Target: a phycobilisome protein from Cyanophyceae.

Target sequence: MNTLLDRYIREADGRYLTDSELGMLDTYVSTYSTRMQAYNILQEKSESFILEALKRLSQTDAQTVRQHKDKCIRDMVYVMRAIAVAVLRDDEQAFRDELLLWLQNILSALHKEKQSSRAYQLLQNVVSEEMPGESAKLVNYYLGEFIAALTSGLS

Starting binder, a 67-residue minibinder: SSIEIVKKLLKALKMLVDMKIDDDDDDDDDIKDKIISFIFSVDDDADDDDDEQIRKLLQLIMKMLEQ

A model of the two together, with the target as the first chain:
């Protein structure tokens, strides 16, 4: 796992940190409470958020949800667990690296990307409704990155 | 040297972060005790209290301990 701190420990060997590196560490420490709150909420409630998102999706795409519900739940739990860790560690690159491997395993089903994207957009809405504003912003940033990766995989 | 102290303070901060993420309840108090002991040893070894980066890194570690 390559975090900001791991990188600075390796790269700052034999020197002081720059003002920019110190500023990034200050931001990392200062945002920790919000990141921990987001992590704890997702640990406790992410499956309930997923079920609500799928309930909303079934109102417009009932056949798709009926046919694929168990797979959708498993995939969305995996993604939300990855987001919870990425938020807590503030490590977008590690999230992207893990996501690439996972997407390589599922990209053979290209015509399903529209339905998956809509499910995750509904999940963003549930997150906005159920989580504190600052925590929701952090989670929805990563959901937005995941949605963008799903749709750019069609290009 | 002050540069070695900076590296050790970065490692202490990483240990705090890893403690929170790895969810290993049995080691939490032991890790905190080691970090606190290290912080006191840095205060004793510091040749000059005017090193701003060491002071800032100590403040960041204290903020993490309080959270």
């Amino acid at each position: 796992m390559n975090t900001l701190l791991d990188r600075y420990i390796r790269e700052a060997d034999g020197r002081y940190l720059t003002d920019s590196e110190l500023g990034m560490l200050d931001t990392y420490v200062s945002t920790y409470s919000t990141r921990m709150q987001a992590y704890n909420i997702l640990q406790e409630k992410s499956e309930s958020f997923i079920l609500e998102a799928l309930k909303r999706l079934s109102q417009t795409d009932a056949q798709t949800v009926r046919q694929h519900k168990d797979k959708c739940i498993r995939d969305m739990v995996y993604v939300m667990r990855a987001i919870a860790v990425a938020v807590l560690r503030d490590d977008e690159q590690a999230f992207r690296d893990e996501l690439l491997l996972w997407l390589q395993n599922i990209l053979s089903a290209l015509h399903k990307e529209k339905q998956s994207s809509r499910a995750y957009q509904l999940l963003q809405n549930v997150v906005s409704e159920e989580m504190p504003g600052e925590s929701a912003k952090l989670v929805n940033y990563y959901l937005g990155e995941f949605i963008a990766a799903l749709t750019s995989g069609l290009s | 040297s002050s540069i070695e102290i900076v590296k050790k303070l970065l490692k202490a901060l990483k240990m705090l972060v890893d403690m929170k993420i790895d969810d290993d309840d049995d080691d939490d108090d032991d890790i905190k005790d080691k970090i606190i002991s290290f912080i006191f040893s840095v205060d004793d070894d510091a040749d000059d209290d005017d090193d701003e980066q060491i002071r800032k890194l100590l403040q960041l570690i204290m903020k993490m301990l309080e959270q």

Nothing here was measured: the structures are models, and the effect of each sequence change was read from how favorably a structure prediction model judged the resulting interface.

## Trial 1: K7->Y + L57->K + L60->F + M64->A

The starting design served as the reference. In helix 1, binder K7 formed a salt bridge with target D13. The other three mutations were in helix 4, where binder L57 sat against target L22, L60 lay among target L25, D26 and V29, and M64 covered target V29 and Y32.

Together, the four mutations were predicted to be strongly deleterious, and the reference was kept. The model could not place the variant with confidence, so its new contacts are unknown. One likely contributor is L57->K, which put a charge where a greasy side chain had met a leucine, but the mutations were not separated.

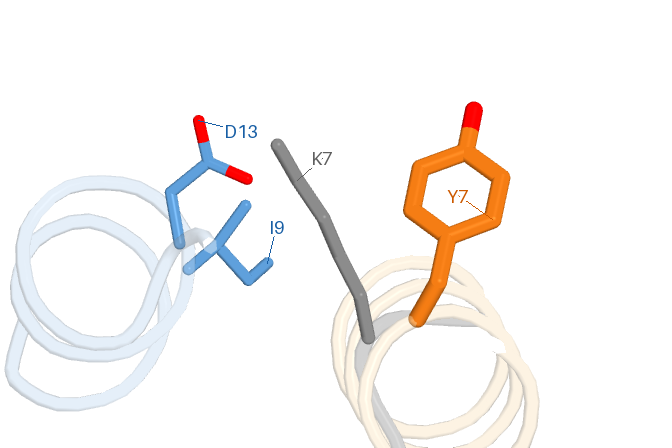
K7->Y near target I9 and D13, with the variant laid onto the earlier design's pose; the old side chain is gray, the new one orange and the target's residues blue. Each close-up shows one of several predicted models, with close polar atoms joined by dashes; the discussion ignores those that don't recur across predictions.

## Trial 2: L13->I + M64->N

Binder L13, in helix 1, touched target L5. Binder M64, in helix 4, rested on target V29 and Y32.

Computed binding went down by a large margin, so the reference did not change. No trustworthy placement came back, and the new contacts cannot be described. L13->I was a mild swap between two greasy residues of equal size. M64->N was more drastic, and a polar amide probably suited the surroundings of V29 and Y32 less well than methionine did.

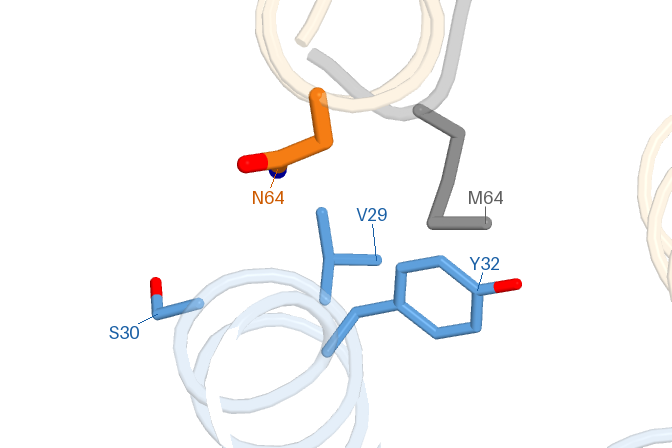
M64->N near target V29, S30 and Y32, with the variant laid onto the earlier design's pose.

## Trial 3: S2->W + I3->R + K20->M + Q53->Y

Three of these positions are in helix 1. Binder S2 made only marginal contact with target Y16, I3 lay against target G14, R15 and Y16, and K20 rested on target Y32. In helix 4, binder Q53 contacted target Y16, L17 and L22, and its side chain hydrogen-bonded to the backbone of L17.

This set was predicted to impair binding severely, and the reference stayed in place. The variant's position on the target was too uncertain to interpret. I3->R may have contributed, since it brought a positive charge close to the target's own R15, where like charges repel.

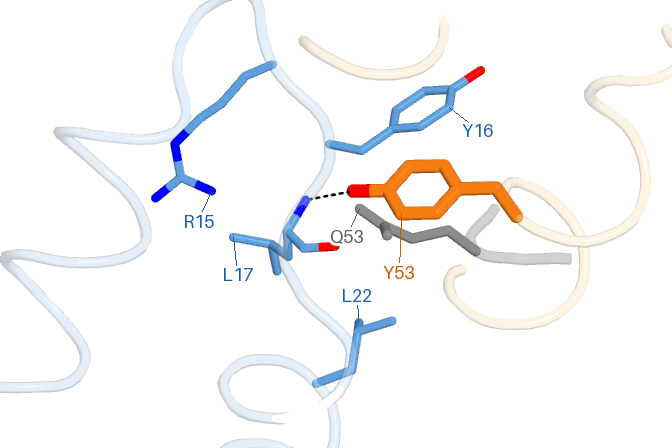
Q53->Y near target R15, Y16, L17 and L22.

## Trial 4: L10->A + Q67->V

Binder L10, in helix 1, touched target I9 and L17. Binder Q67, near the end of the chain, lay on target Y32 and hydrogen-bonded to S33 and to the backbone of V29 and S33.

Predicted affinity was much lower, and the reference was retained. This time the contacts could be read. A10 kept I9 but lost L17, while V67 touched target Y32, S33 and M36 without any of the hydrogen bonds. Nearby, binder K14 and V17 both lost target L5, and K11 lost I9. The likeliest reason is that valine's side chain cannot hydrogen-bond, though the smaller residue at position 10 may have mattered as much.

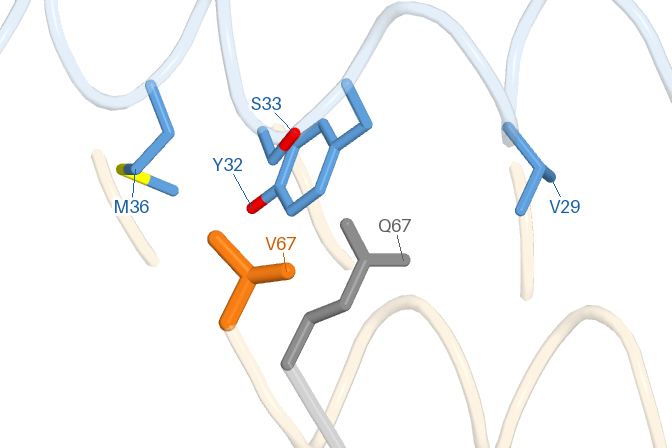
Q67->V near target V29, Y32, S33 and M36.

## Trial 5: K20->R + Q53->I

Binder K20 lay against target Y32. Binder Q53 spanned target Y16, L17 and L22, with its side-chain hydrogen bond to the backbone of L17.

The pair was predicted to be harmful, though less so than the earlier sets, and the reference was unchanged. R20 reached target M36 instead of Y32, and I53 touched L22 and L25. The whole binder also moved: I3 left target G14, R15 and Y16 for A12 and L17. Isoleucine cannot replace glutamine's hydrogen bond, which may have helped loosen the original placement.

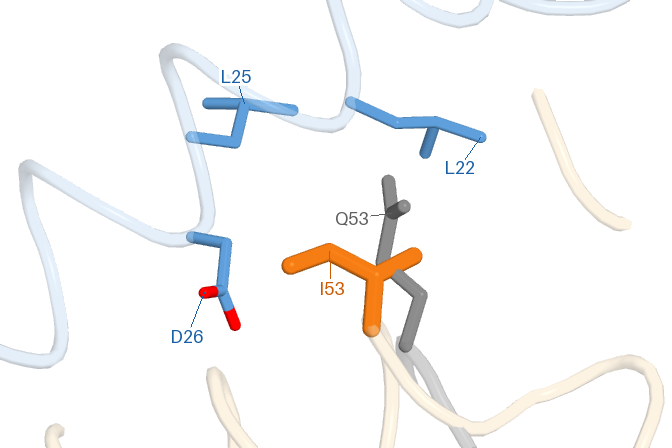
Q53->I near target L22, L25 and D26, with the old binder laid onto the new pose.

## Trial 6: I3->L + I21->T

Both mutations were in helix 1. Binder I3 touched target G14, R15 and Y16, and binder I21, near the helix's far end, lay on target R89.

The pair was predicted to be beneficial, by a clear margin, and the double mutant became the new reference. L3 kept R15 and Y16 but not G14, while T21 touched both L88 and R89. Elsewhere, binder K7 gained target I9 and A12, and K14 gained N2. Leucine kept the greasy character of position 3, but the contacts do not show which mutation brought the gain.

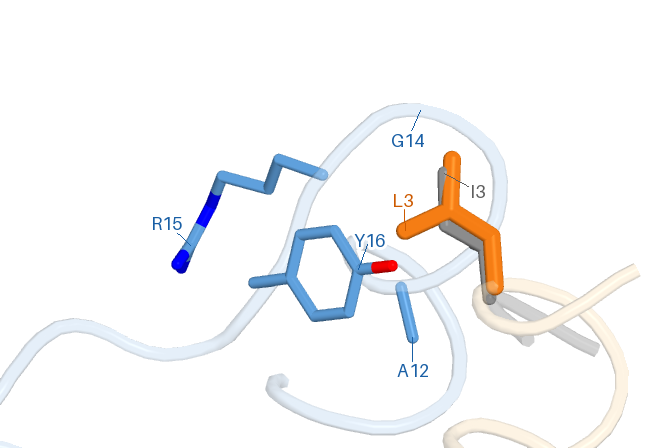
I3->L near target A12, G14, R15 and Y16.

## Trial 7: L10->A + V17->S + L60->I + Q67->N

In the new reference, binder L10 touched target Y8 and L17, and V17 touched L5 and Y28. Binder L60 sat among target L25, D26 and V29. Q67 lay on target Y32 and hydrogen-bonded to the backbone of V29 and S33.

Computed binding fell sharply, and the reference carried on unchanged. The model gave no reliable arrangement for the variant. L10->A removed much of a greasy side chain, a plausible cost that also fits trial 4, but three other mutations came with it.

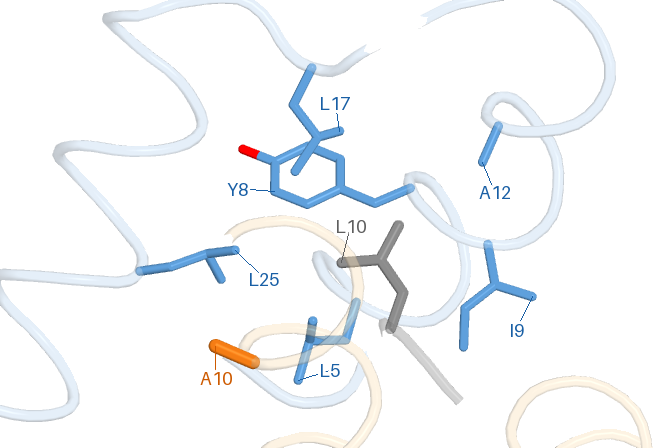
L10->A near target L5, Y8, I9, A12, L17 and L25, with the variant laid onto the earlier design's pose.

## Trial 8: L13->F + V17->S + M64->F + Q67->N

Binder L13 now touched target L5 and L25, and V17 touched L5 and Y28. Binder M64 covered target Y28, V29 and Y32, while Q67 held its place on Y32 and its hydrogen bonds to the backbone of V29 and S33.

The combination was predicted to be highly deleterious, so the reference stood. Where the new side chains would have settled is unclear. Replacing valine with small, polar serine beside target L5 may have weakened the contact there. Nothing in this trial showed whether the two phenylalanines helped or hurt.

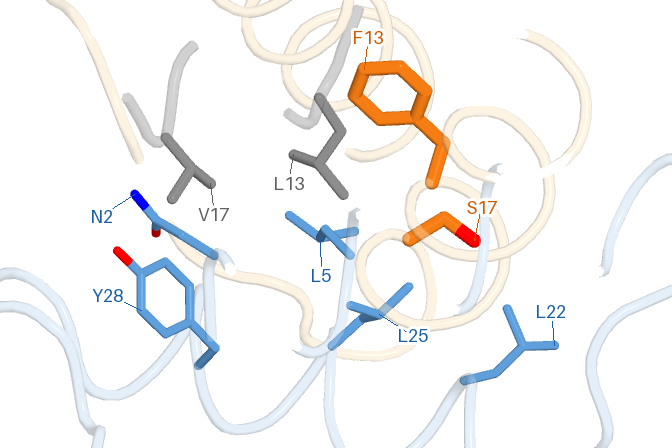
L13->F and V17->S near target N2, L5, L22, L25 and Y28, with the variant laid onto the earlier design's pose.

## Trial 9: K7->Q + L13->V + D18->Y + K63->Y

Binder K7 touched target I9 and A12 and formed its salt bridge with D13. Binder L13 lay against target L5 and L25, D18 hydrogen-bonded to N2, and K63, in helix 4, rested on V29.

Predicted affinity was far lower, and the reference remained. The variant had no dependable placement. Glutamine is uncharged, so K7->Q gave up the salt bridge to D13, which may be part of the explanation.

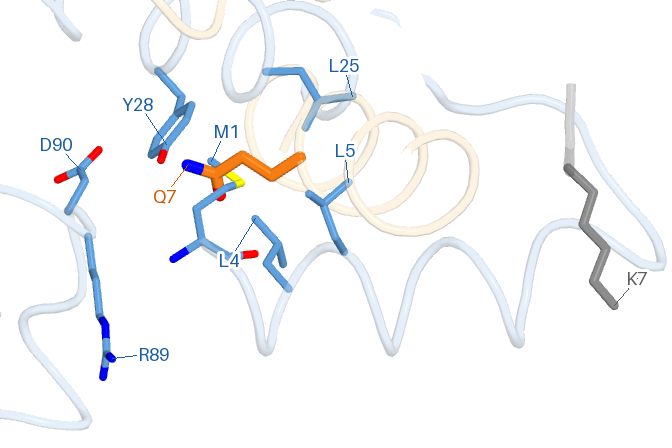
K7->Q near target M1, L4, L5, L25, Y28, R89 and D90, with the variant laid onto the earlier design's pose.

## Trial 10: S2->D + K14->R + D18->N + L57->N

Binder S2 touched target Y16. Binder K14 lay on target N2, L5 and I9 and formed a salt bridge with D6. Binder D18 hydrogen-bonded to target N2, and L57 sat against L22.

These mutations were predicted to impair binding greatly, and the reference was not replaced. Its contacts could not be resolved. K14->R at least preserved the positive charge facing D6. L57->N is the easier one to suspect, because it set a polar side chain against target L22.

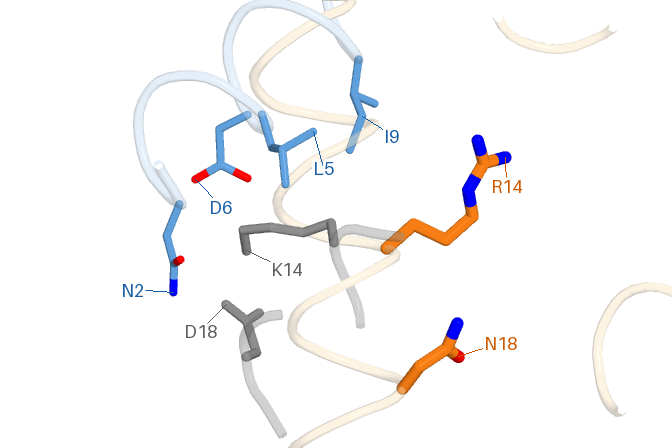
K14->R and D18->N near target N2, L5, D6 and I9, with the variant laid onto the earlier design's pose.

## Trial 11: S2->A + K11->T + L13->Y + L57->P

Binder S2 touched target Y16, K11 lay on I9, and L13 lay on L5 and L25. In helix 4, binder L57 covered target L22.

The outcome was a large predicted loss of binding, which left the reference as it was. The model offered no settled placement. Proline commonly disrupts a helix when placed inside one, so L57->P may have disturbed helix 4 itself as well as the contact with L22.

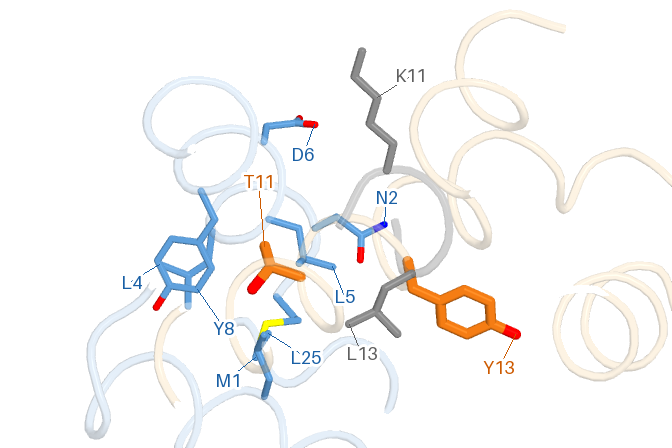
L13->Y and K11->T near target M1, N2, L4, L5, D6, Y8 and L25, with the variant laid onto the earlier design's pose.

## Trial 12: Q53->F + M64->Y

Both mutations put an aromatic ring in helix 4. Binder Q53 touched target Y16, L17 and L22 and hydrogen-bonded to the backbone of L17. Binder M64 lay on target Y28, V29 and Y32.

The pair was predicted to be very harmful, and the reference held. No confident contacts emerged for either ring. Phenylalanine cannot supply the side-chain hydrogen bond that Q53 made, a likely cost. The effect of M64->Y could not be told apart from it.

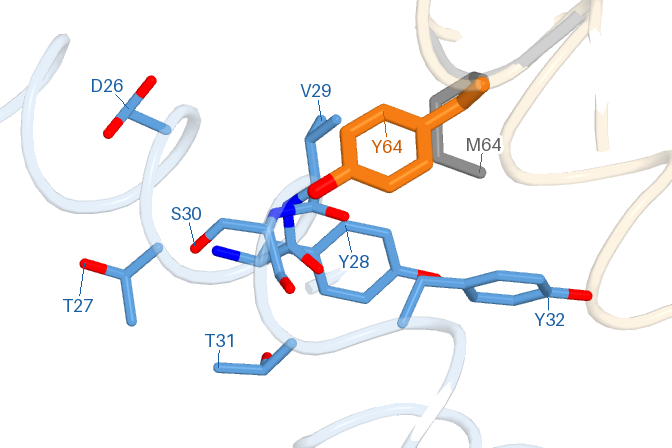
M64->Y near target D26, T27, Y28, V29, S30, T31 and Y32, with the variant laid onto the earlier design's pose.

## Trial 13: D22->A + L57->V + L60->A + Q67->R

Binder D22, in the loop after helix 1, formed a salt bridge with target R89. Binder L57 sat on target L22, and L60 among L25, D26 and V29. Q67 touched target Y32 and hydrogen-bonded to the backbone of V29 and S33.

Computed binding went down heavily, and the reference was kept. The variant's placement was too doubtful to yield contacts. D22->A removed the negative charge that had faced R89, one probable loss among several.

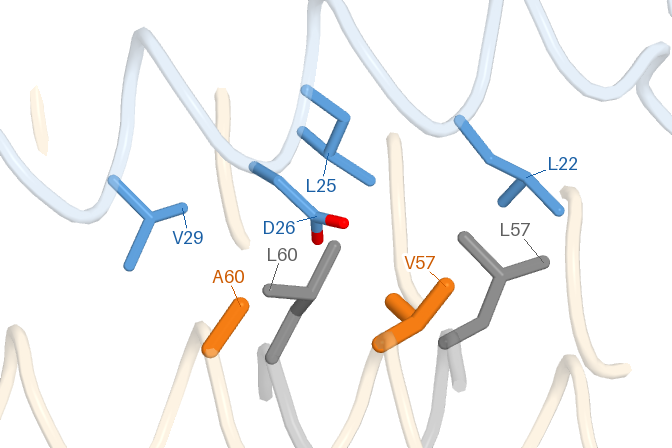
L60->A and L57->V near target L22, L25, D26 and V29.

## Trial 14: K11->Q + Q53->N

Binder K11 touched target I9. Binder Q53 covered target Y16, L17 and L22 and hydrogen-bonded to the backbone of L17.

The pair was predicted to be deleterious, though not drastically, and the reference stayed. Q11 still touched I9. N53 kept Y16, L17 and the hydrogen bond but lost L22, probably because asparagine is shorter than glutamine. There were gains elsewhere, including a salt bridge from binder K63 to target D26, but K7 lost I9 and A12, and L10 lost Y8.

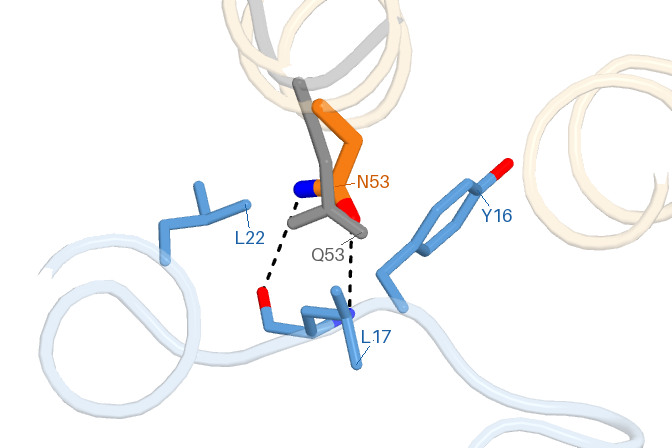
Q53->N near target Y16, L17 and L22.

## Trial 15: K7->H + Q53->M

Binder K7 touched target I9, A12 and D13, with a salt bridge to D13. Binder Q53 made its three contacts with Y16, L17 and L22 and its hydrogen bond to the backbone of L17.

Predicted affinity was much lower, so the reference went forward unaltered. H7 hydrogen-bonded to the backbone of target I9 and still touched D13, but without the salt bridge. M53 kept all three neighbors and lost the hydrogen bond. The drop probably reflects those lost polar links, since binder K63 actually gained a salt bridge with D26 and a hydrogen bond to S30.

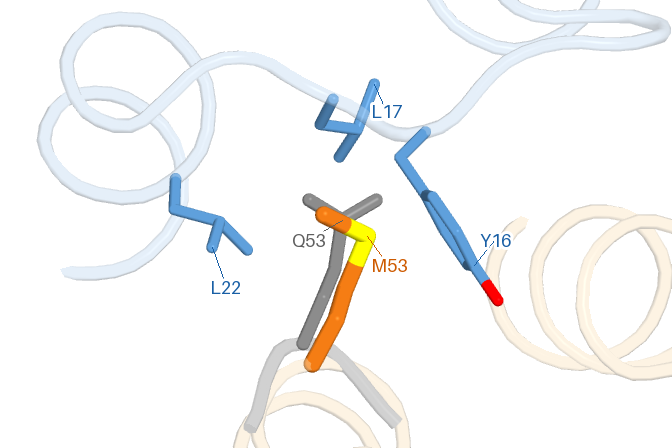
Q53->M near target Y16, L17 and L22.

## Trial 16: L10->F + L13->N + Q53->D + K63->R

Binder L10 touched target Y8 and L17, and L13 touched L5 and L25. In helix 4, binder Q53 made its contacts with Y16, L17 and L22 and its hydrogen bond to the backbone of L17, and K63 rested on V29.

The set was predicted to be severely harmful, and the reference survived. Its contacts could not be established. L13->N placed a polar group between two target leucines, L5 and L25, which probably suited them poorly. The share of each mutation is unknown.

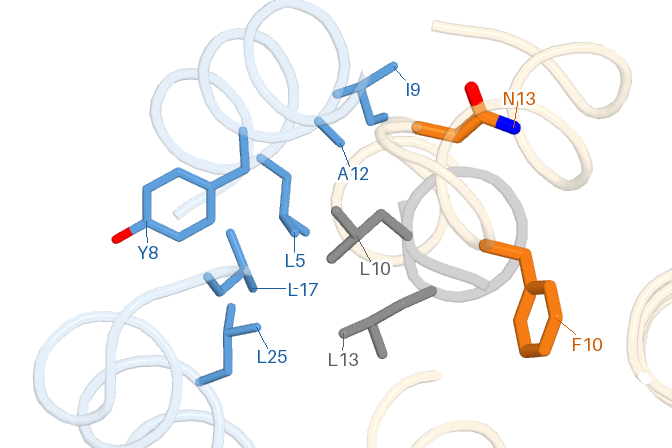
L10->F and L13->N near target L5, Y8, I9, A12, L17 and L25, with the variant laid onto the earlier design's pose.

## Trial 17: L3->K + L10->F + K14->Q + L57->H

Binder L3 touched target R15 and Y16, and L10 touched Y8 and L17. Binder K14 lay on target N2, L5 and I9 with a salt bridge to D6, and L57 sat on L22.

Binding was predicted to be far weaker, and the reference was left alone. The model did not commit to a placement. As with I3->R, L3->K brought a positive charge near target R15, so repulsion may have contributed.

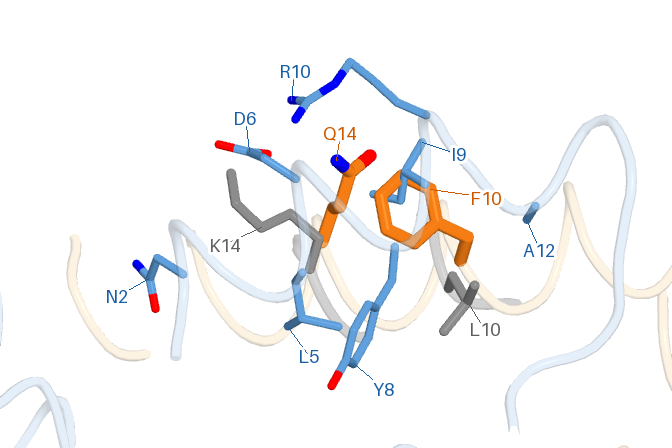
L10->F and K14->Q near target N2, L5, D6, Y8, I9, R10 and A12, with the variant laid onto the earlier design's pose.

## Trial 18: K11->W + K20->V

Binder K11 touched target I9. Binder K20 lay on target Y32, and its backbone also hydrogen-bonded to that tyrosine.

The pair was predicted to be harmful to a moderate degree, and the reference was not displaced. W11 found no lasting contact with the target, and V20 kept Y32 but without the hydrogen bond. Binder S2 lost Y16, and K7 lost I9 and A12. Tryptophan's bulk may have been hard to accommodate at position 11.

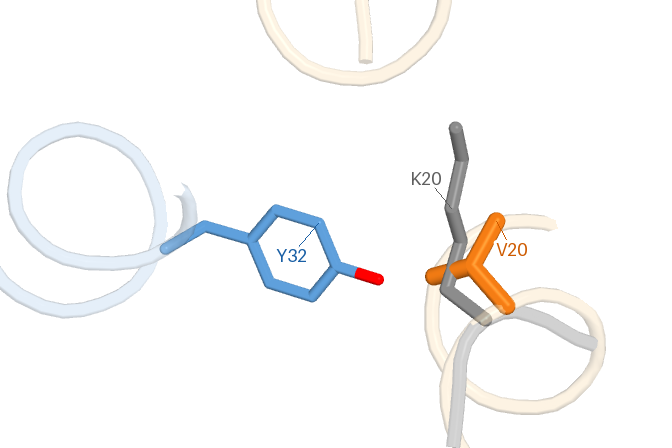
K20->V near target Y32.

## Trial 19: L13->F + E52->P + M64->F + E66->A

Binder L13 touched target L5 and L25, and M64 covered Y28, V29 and Y32. Binder E52, the first residue of helix 4, and E66, near that helix's end, had no lasting contact with the target.

The combination was predicted to improve binding clearly, and it became the reference. F13 touched L25 and V29, and F64 kept all three of M64's neighbors. P52 and A66 still made no lasting contact. Binder K14, V17 and D18 all gained target M1, while S2 lost Y16 and K7 lost I9 and A12. The large, greasy rings probably suited this part of the target. The same two phenylalanines had failed in trial 8 beside V17->S and Q67->N, so their partners mattered, though which ones is unresolved.

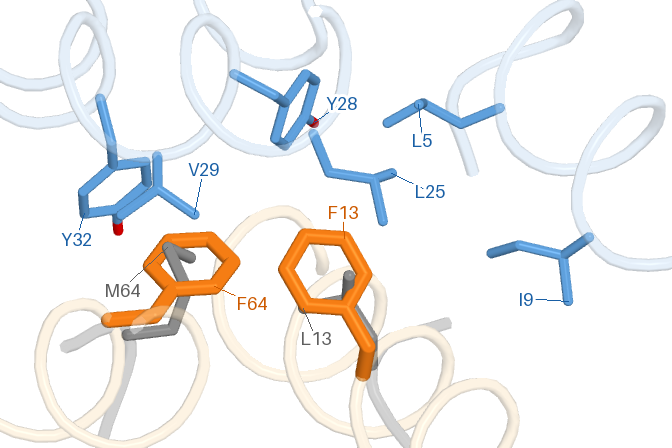
M64->F and L13->F near target L5, I9, L25, Y28, V29 and Y32.

## The final design

The reference after trial 19 was the best design overall, and it was predicted to bind better than the start. It carried I3->L, L13->F, I21->T, E52->P, M64->F and E66->A.

Final binder: SSLEIVKKLLKAFKMLVDMKTDDDDDDDDDIKDKIISFIFSVDDDADDDDDPQIRKLLQLIMKFLAQ

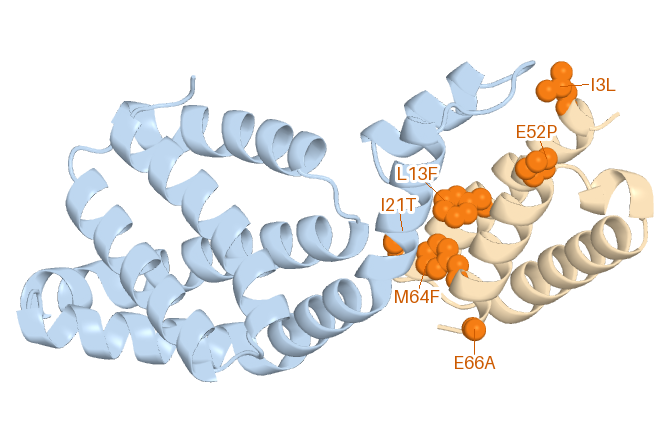
The whole final complex, with the target pale blue, the binder pale orange and the side chains that differ from the start shown as orange spheres.

## What this target wants from a binder

The predictions favor a greasy core flanked by a few well-matched polar contacts. Leucine at binder positions 10, 57 and 60 served target L17, L22 and L25. Every set that replaced one of them did much worse, although none tested a position alone. Position 3 favored leucine beside target R15 and Y16, and both sets that put a positive charge there failed.

Phenylalanine at positions 13 and 64 belonged to the best design, facing target L25 and V29, and Y28, V29 and Y32. It is best kept together with V17 and Q67, because the set that changed those two as well failed. Other replacements at 13 and 64 all came in losing sets.

Q53 is the most thoroughly tested position. Tyrosine, isoleucine, phenylalanine, asparagine, methionine and aspartate all came in losing sets. The predictions favor glutamine, which combines reach to target L22 with a hydrogen bond to the backbone of L17. Q67 plays a similar part at the backbone of V29 and S33, and no set that replaced it gained.

For charge, the predictions favor lysine at 7 and 14, opposite target D13 and D6. Losing D22's negative charge near target R89 is a risk, though that was tested only once, in company. Threonine at 21, beside target L88 and R89, came with a gain but was never isolated.

What to avoid, then, is positive charge near target R15, polar or shortened side chains in the leucine-lined core, and proline in the middle of helix 4. Proline at that helix's first residue was at least tolerated in the best design.